Scientist: The target is nitrous oxide reductase from Bacteroidota: MKATIILLIGLAMLGCSAKPEPLVFGKDACYTCKMTLVDSKYGAELVTQKGKIYKFDDLNCMLNFYHSGYEEVSDFKFVQVIDFSKPEKLIDAQHAWYVKSANLRTPMASEVAAFETEESTQVFKKEWNGVLLSWGEIQTQFK

The starting minibinder is: MEELRSFYEYAKENGSRQEYYYLMYLVAQYASDEEYEEMKEKKQNPDDEELRRVALEFAERKINQ

In silico complex, binder last:
């Protein structure tokens, strides 16, 4: 009876899975710089295979942590960024497009915005006189 | 501008890294291009004492304009 109860509790814990959660602007704090998330057009989230969640107010804060070795990169199950064009909406960072521009005053001065679609990216690239970057390219900016 | 002045007074007395970065974010919303470039340079890898000094200095400049 005691062993059966322990086994059932153990199985329930193994059934918990990692999943992303929303960024709560005005309440959540950046794991890197500790600033409260204040601008809903920017932000990022990392979720590990074991369900640990890290939240960030700007892309540079996330990428500095991502490459820090604090967690193994292969252990991140979800890597997400806010779509600038749809505030508060998290999208897959690895398939997003990025615009970097000196005219873009982001919370921690990454000067980068992320977008779900290439079409919206091209619009803002033109508006901001910016440079279009991929996920691979943006990673070299903020090691 | 009332938000910047109010938060400057709070941060001056009660601030830590979190408040000083937020203060600089508030200042950046009003900064000229030249001021913003200076602020970016000063933001790179400051220790706690330098961050406090820089954040308060930029806020004071903007408030007193």
């Amino acid at each position: 009876m005691k062993a059966t109860i322990i086994l059932l509790i153990g199985l329930a814990m193994l059934g918990c899975s990692a999943k992303p959660e929303p960024l709560v602007f005005g309440k959540d704090a950046c794991y890197t710089c500790k600033m409260t998330l204040v601008d809903s057009k920017y932000g990022a989230e990392l979720v590990t295979q074991k369900g640990k969640i890290y939240k960030f107010d700007d892309l540079n804060c996330m990428l500095n942590f991502y490459h820090s070795g604090y967690e193994e990169v292969s252990d991140f199950k979800f890597v997400q960024v806010i779509d600038f064009s749809k505030p508060e909406k998290l999208i897959d960072a690895q398939h997003a497009w990025y615009v970097k521009s000196a005219n873009l005053r982001t919370p921690m001065a990454s000067e980068v915005a992320a977008f779900e679609t290439e079409e919206s990216t091209q619009v803002f690239k033109k508006e901001w006189n910016g440079v279009l970057l991929s996920w691979g390219e943006i990673q070299t900016q903020f090691k | 501008m009332e938000e910047l002045r109010s938060f400057y007074e709070y941060a001056k007395e009660n601030g830590s890294r979190q408040e000083y970065y937020y203060l600089m974010y508030l200042v950046a919303q009003y900064a000229s291009d030249e001021e913003y470039e200076e602020m970016k340079e000063k933001k790179q890898n400051p220790d706690d004492e330098e961050l406090r000094r820089v954040a308060l200095e930029f806020a004071e400049r903007k408030i007193n304009q």

Colleague: All structures and binding outcomes here are computed predictions, not measurements.

Scientist: How would you describe the impact of A28S on binding?

Colleague: Positive, by prediction, so it becomes the parent. Like alanine, Ser28 in binder helix 2 hydrogen-bonds through its backbone to target Arg105. The benefit may be indirect, since binder Tyr36 gains a hydrogen bond to target Glu111.

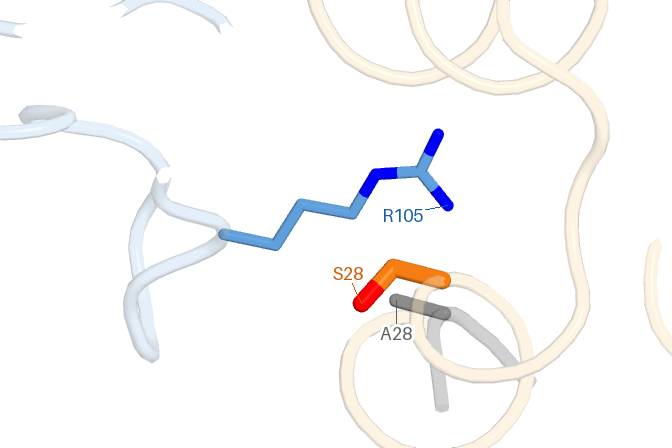
A28S beside target Arg105, with the old side chain gray, the new one orange and target residues blue. Dashes in these pictures mark polar contacts in a single prediction; a bond that most other predictions lack is treated as absent in the text.

Scientist: Does the D33E variant bind more tightly than the parent?

Colleague: No, about as tightly in the model, so the parent stays. Asp33 in binder helix 3 forms a salt bridge with target Arg105. The longer glutamate keeps the charge but only grazes target Asn103 and Arg105.

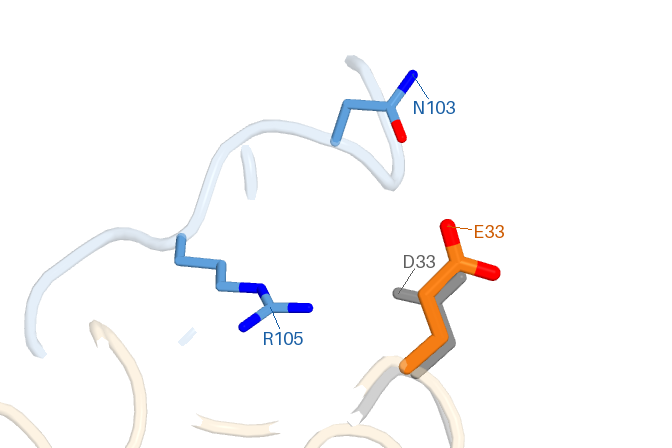
D33E with target Asn103 and Arg105.

Scientist: Does Y25R+S32A bind less or more avidly?

Colleague: Far less avidly, by prediction, with no reliable bound arrangement. In the parent, Tyr25 rests against target Val38, Thr106 and Pro107 and hydrogen-bonds to Asp39, while the binder's loop residue Ser32 merely brushes target Arg105. Losing the ring is the likelier cause, though the substitutions aren't separated.

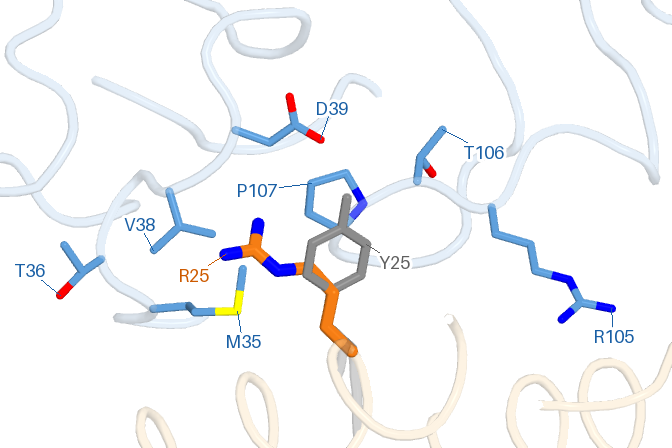
Y25R laid onto the parent's pose, near target Val38, Asp39, Thr106 and Pro107.

Scientist: Compared with the parent, has Q18A+Q44F improved binding?

Colleague: Yes, predicted binding has improved, and both carry forward. Binder Ala18 keeps glutamine's contact with target Lys34 but not with Met35. The binder's loop position 44, previously without a steady contact, now sets a phenylalanine against target Met108, which binder Lys43 also reaches. Covering that hydrophobic side chain may help, but neither substitution can take sole credit.

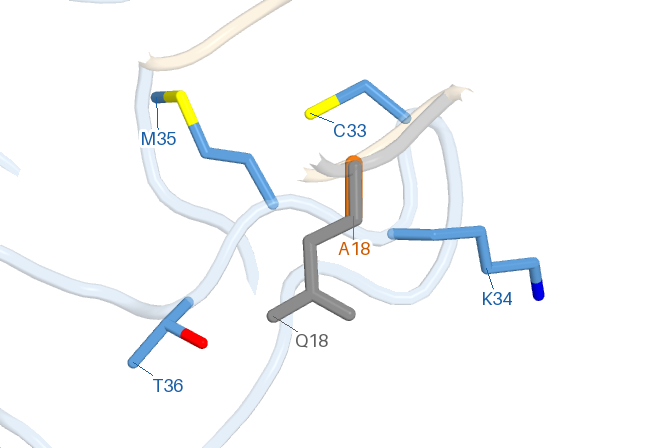
Q18A with target Lys34 and Met35.

Scientist: What impact does K43F have?

Colleague: Negligible, by prediction, so it isn't kept. In binder helix 3, Lys43 touches target Met108 and hydrogen-bonds to the backbone of Pro107. Phenylalanine gives up that bond and lies against target Met108 and Ala109, while binder Lys40 loses its Ala109 contact. The changes may cancel.

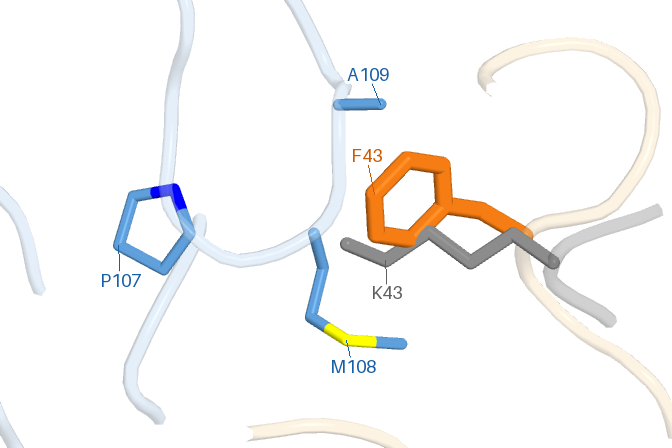
K43F with target Pro107, Met108 and Ala109.

Scientist: Does A18E+Q29V+Y36R bind more tightly than the parent?

Colleague: No, far less tightly in the model, which cannot place it with confidence. The parent's Ala18 contacts target Lys34, and its Gln29 skims target Arg105. Its Tyr36 lies against Arg105 and hydrogen-bonds to target Glu111. An arginine there might repel Arg105, but any of the three could contribute.

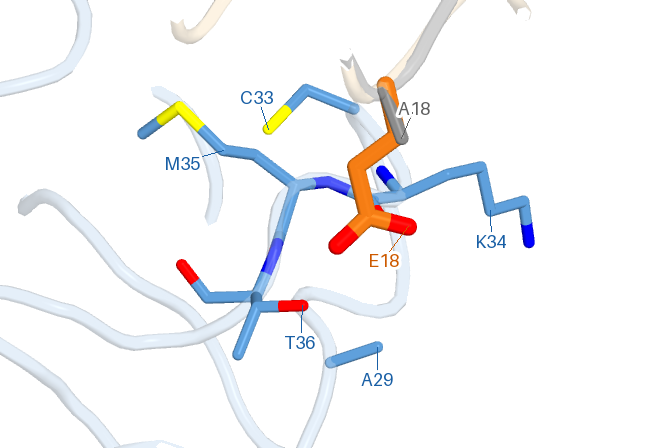
A18E laid onto the parent's pose, near target Cys33, Lys34 and Met35.

Scientist: Does Y30E+S32E+K43F bind less or more avidly?

Colleague: More avidly, by prediction, making it the parent. Binder Glu30 comes just within reach of target Arg105, and Glu32 brushes it as serine did. Binder Phe43 again trades a hydrogen bond for packing across target Met108 and Ala109. Binder Gln29 gains a hydrogen bond to Arg105's backbone, although binder Tyr25 loses target Asp39 and Thr106, and binder Lys40 loses Ala109. Since K43F alone is neutral, the glutamates probably contribute, perhaps by attracting the arginine.

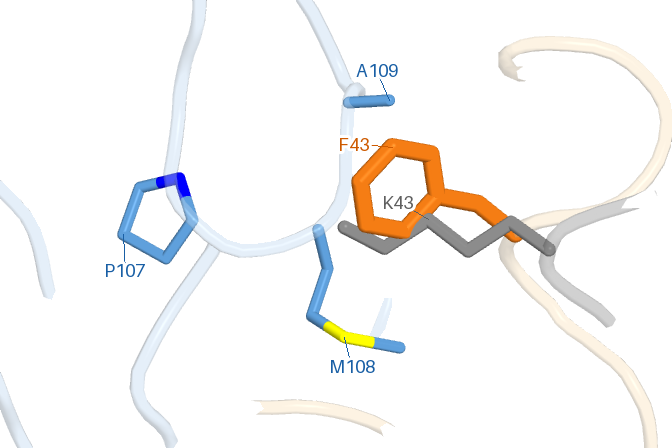
K43F within Y30E+S32E+K43F, beside target Pro107, Met108 and Ala109.

Scientist: Has Y21E improved binding?

Colleague: No, predicted binding has declined sharply, leaving no dependable pose. Tyr21 in binder helix 2 sits against target Cys33, Met35 and Met108. These sulfur-containing side chains suit an aromatic ring and presumably offer little to a carboxylate.

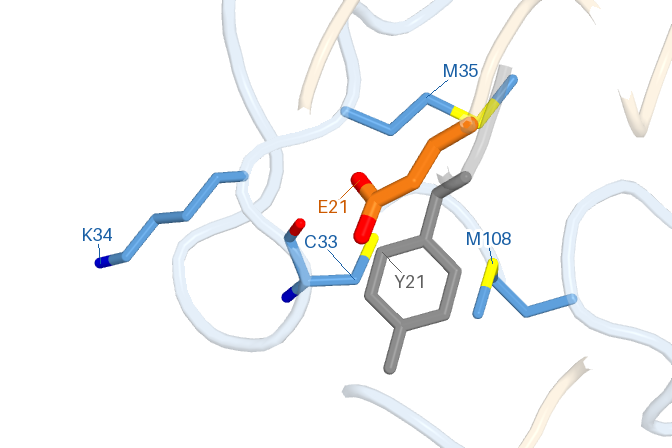
Y21E with target Cys33, Met35 and Met108.

Scientist: How would you describe the impact of F44G?

Colleague: Negligible in the model, so Phe44 stays. In this parent it only skims target Cys61, Asn64 and Met108, which may be why glycine, with no steady contact, costs so little.

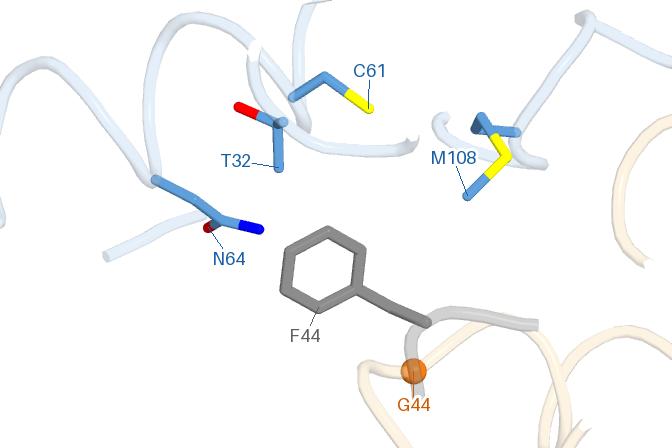
F44G with target Cys61, Asn64 and Met108.

Scientist: Does Y21F+E30Y bind more tightly than the parent?

Colleague: No, it is predicted to bind less tightly. Binder Phe21 keeps target Cys33 and Met108 but loses Met35, and binder Tyr30 lacks glutamate's light contact with target Arg105. Binder Tyr25 regains target Asp39 and Thr106, apparently without compensating. Either the missing hydroxyl or the missing charge could matter.

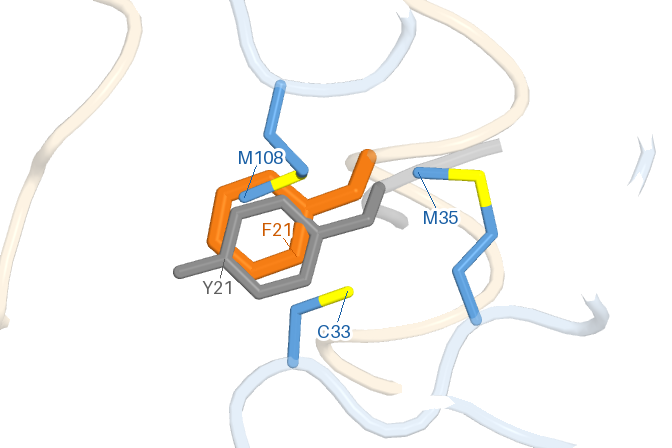
Y21F with target Cys33, Met35 and Met108.

Scientist: Does S28Q+Y36E+K40H bind less or more avidly?

Colleague: Far less avidly, by prediction, and its placement is uncertain. The parent's Ser28 and Tyr36 engage target Arg105, while its Tyr36 and Lys40 hold target Glu111 through a hydrogen bond and a salt bridge. Adding an acid near Glu111 while removing the lysine plausibly causes repulsion, though no substitution is isolated.

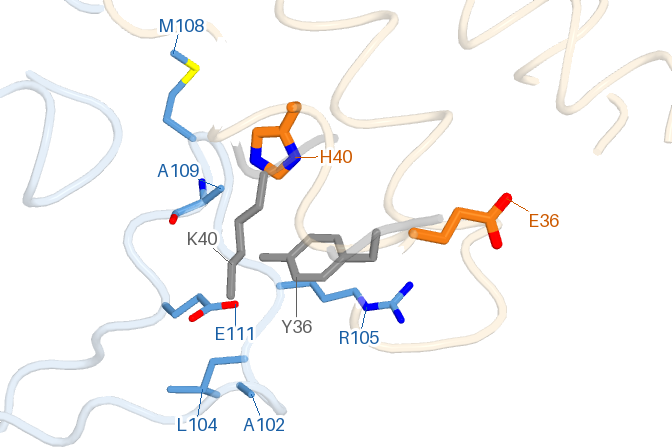
Y36E+K40H laid onto the parent's pose, near target Arg105, Ala109 and Glu111.

Scientist: Compared with the parent, has Y25F+S28D+E30K improved binding?

Colleague: No, modelled binding has declined greatly, and no convincing complex emerges. The parent's Tyr25 contacts target Val38 and Pro107, as phenylalanine in principle could. Its Ser28 and Glu30 adjoin target Arg105, where aspartate might fit poorly and lysine might be repelled. The contacts don't single out a cause.

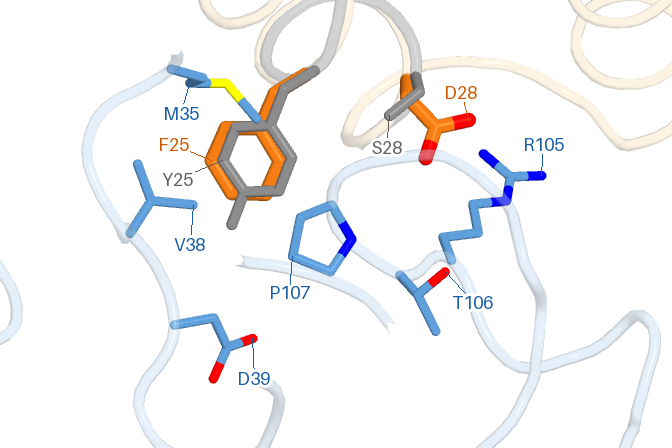
Y25F+S28D laid onto the parent's pose, near target Val38, Asp39, Arg105 and Pro107.

Scientist: What impact does R17F have?

Colleague: Negative, by prediction. Either side chain at this position in binder helix 2 only grazes target Cys33. However, binder Tyr21 loses its contact with target Met35, so the cost may be indirect.

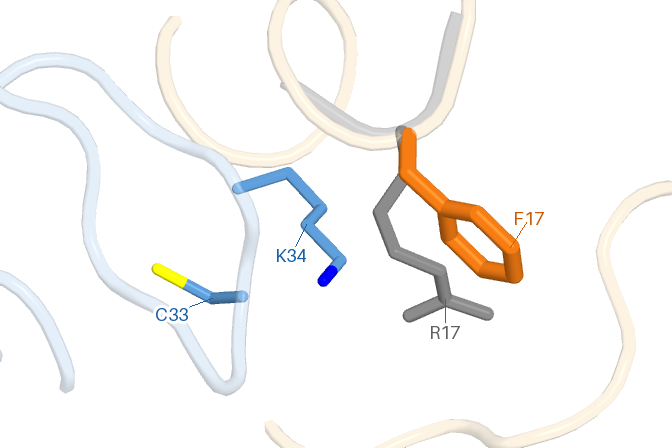
R17F with target Cys33 and Lys34.

Scientist: Does Y25E bind more tightly than the parent?

Colleague: No, far less tightly in the model, with no trustworthy pose. Binder Tyr25 covers target Val38 and Pro107, a nonpolar surface that a charged group probably suits poorly. That also fits the earlier variant containing Y25R.

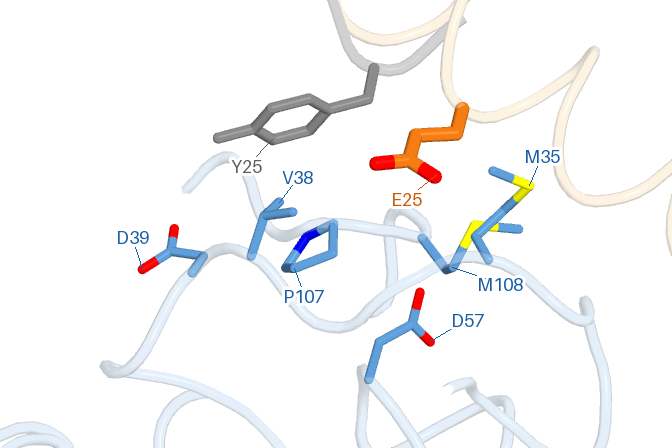
Y25E with target Val38, Asp39 and Pro107.

Scientist: Does F43K bind less or more avidly?

Colleague: Far less avidly, by prediction. The binder loses phenylalanine's packing against target Met108 and Ala109, and Lys43 finds no steady partner, not even its former bond to target Pro107. The two residues perform alike in an earlier parent, so the ring's value seems to depend on the surrounding sequence.

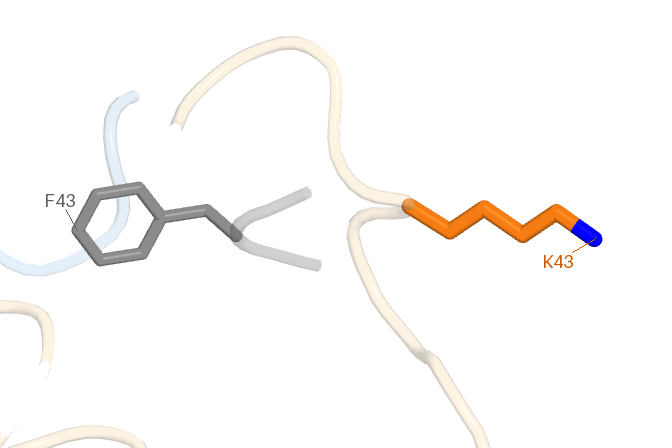
F43K, with the parent laid onto the variant's pose and no target residue close enough to draw.

Scientist: Has A18I+E30I+D33I improved binding?

Colleague: No, predicted binding has declined steeply. Binder Ile18 still contacts target Lys34, but binder Ile30 and Ile33 only brush target Arg105, and the salt bridge is gone. D33E loses that bridge harmlessly while keeping its charge, so removing two acids may be the problem. The bulkier Ile18 could also contribute.

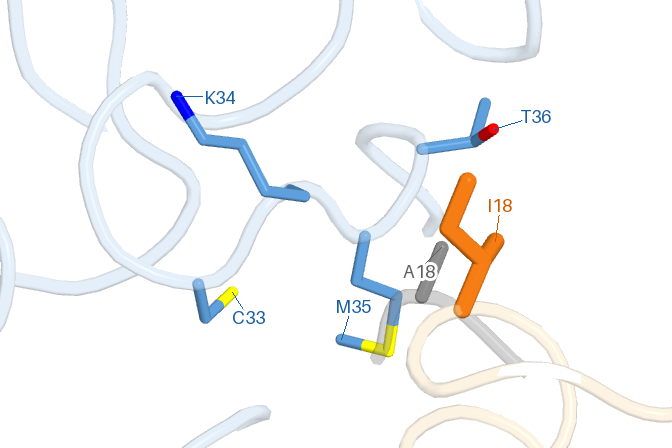
A18I with target Cys33, Lys34 and Met35.

Scientist: How would you describe the impact of D47S?

Colleague: Positive in the model, and it is kept. Neither aspartate nor serine at this binder loop position steadily touches the target, so the contacts don't explain the gain.

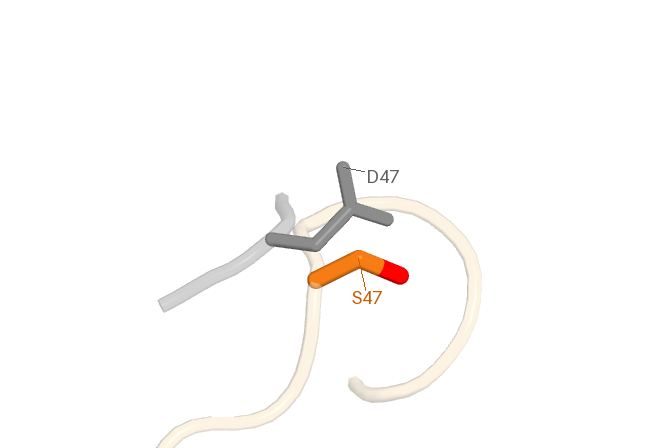
D47S, with no target residue close enough to draw.

Scientist: Which design is best overall?

Colleague: That variant, which is predicted to bind far better than the start. It carries Q18A+A28S+Y30E+S32E+K43F+Q44F+D47S: MEELRSFYEYAKENGSRAEYYYLMYLVSQEAEDEEYEEMKEKFFNPSDEELRRVALEFAERKINQ

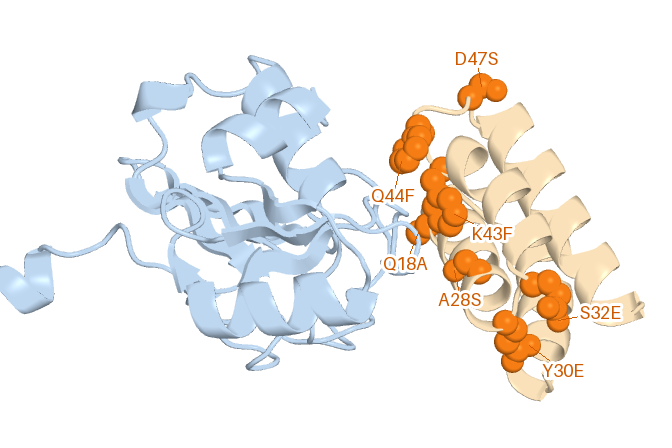
The final complex, with the target pale blue, the binder pale orange and side chains that differ from the start as orange spheres.

Scientist: What does this target want from a binder?

Colleague: The predictions favor aromatic rings over its hydrophobic loop residues: binder Tyr21 on target Cys33 and Met108, binder Tyr25 on target Val38 and Pro107, and, in the later designs, binder Phe43 on target Met108 and Ala109. Binder Tyr22 covers target Met35 and Val38 but is never varied.

Around target Arg105, they favor hydrogen bonds involving the backbone, made by binder Ser28, Gln29 and Ala31, and acids at binder positions 30, 32 and 33. Binder Tyr36 and Lys40 supply a hydroxyl and a positive charge for target Glu111. Much of this polar evidence comes from combined substitutions.

Elsewhere on the binder, alanine serves at 18, serine is preferred to aspartate at 47, and 44 tolerates losing its ring. The predictions argue against charged replacements for the tyrosines at 21, 25 and 36, phenylalanine at 17, and stripping away the negative charge near target Arg105.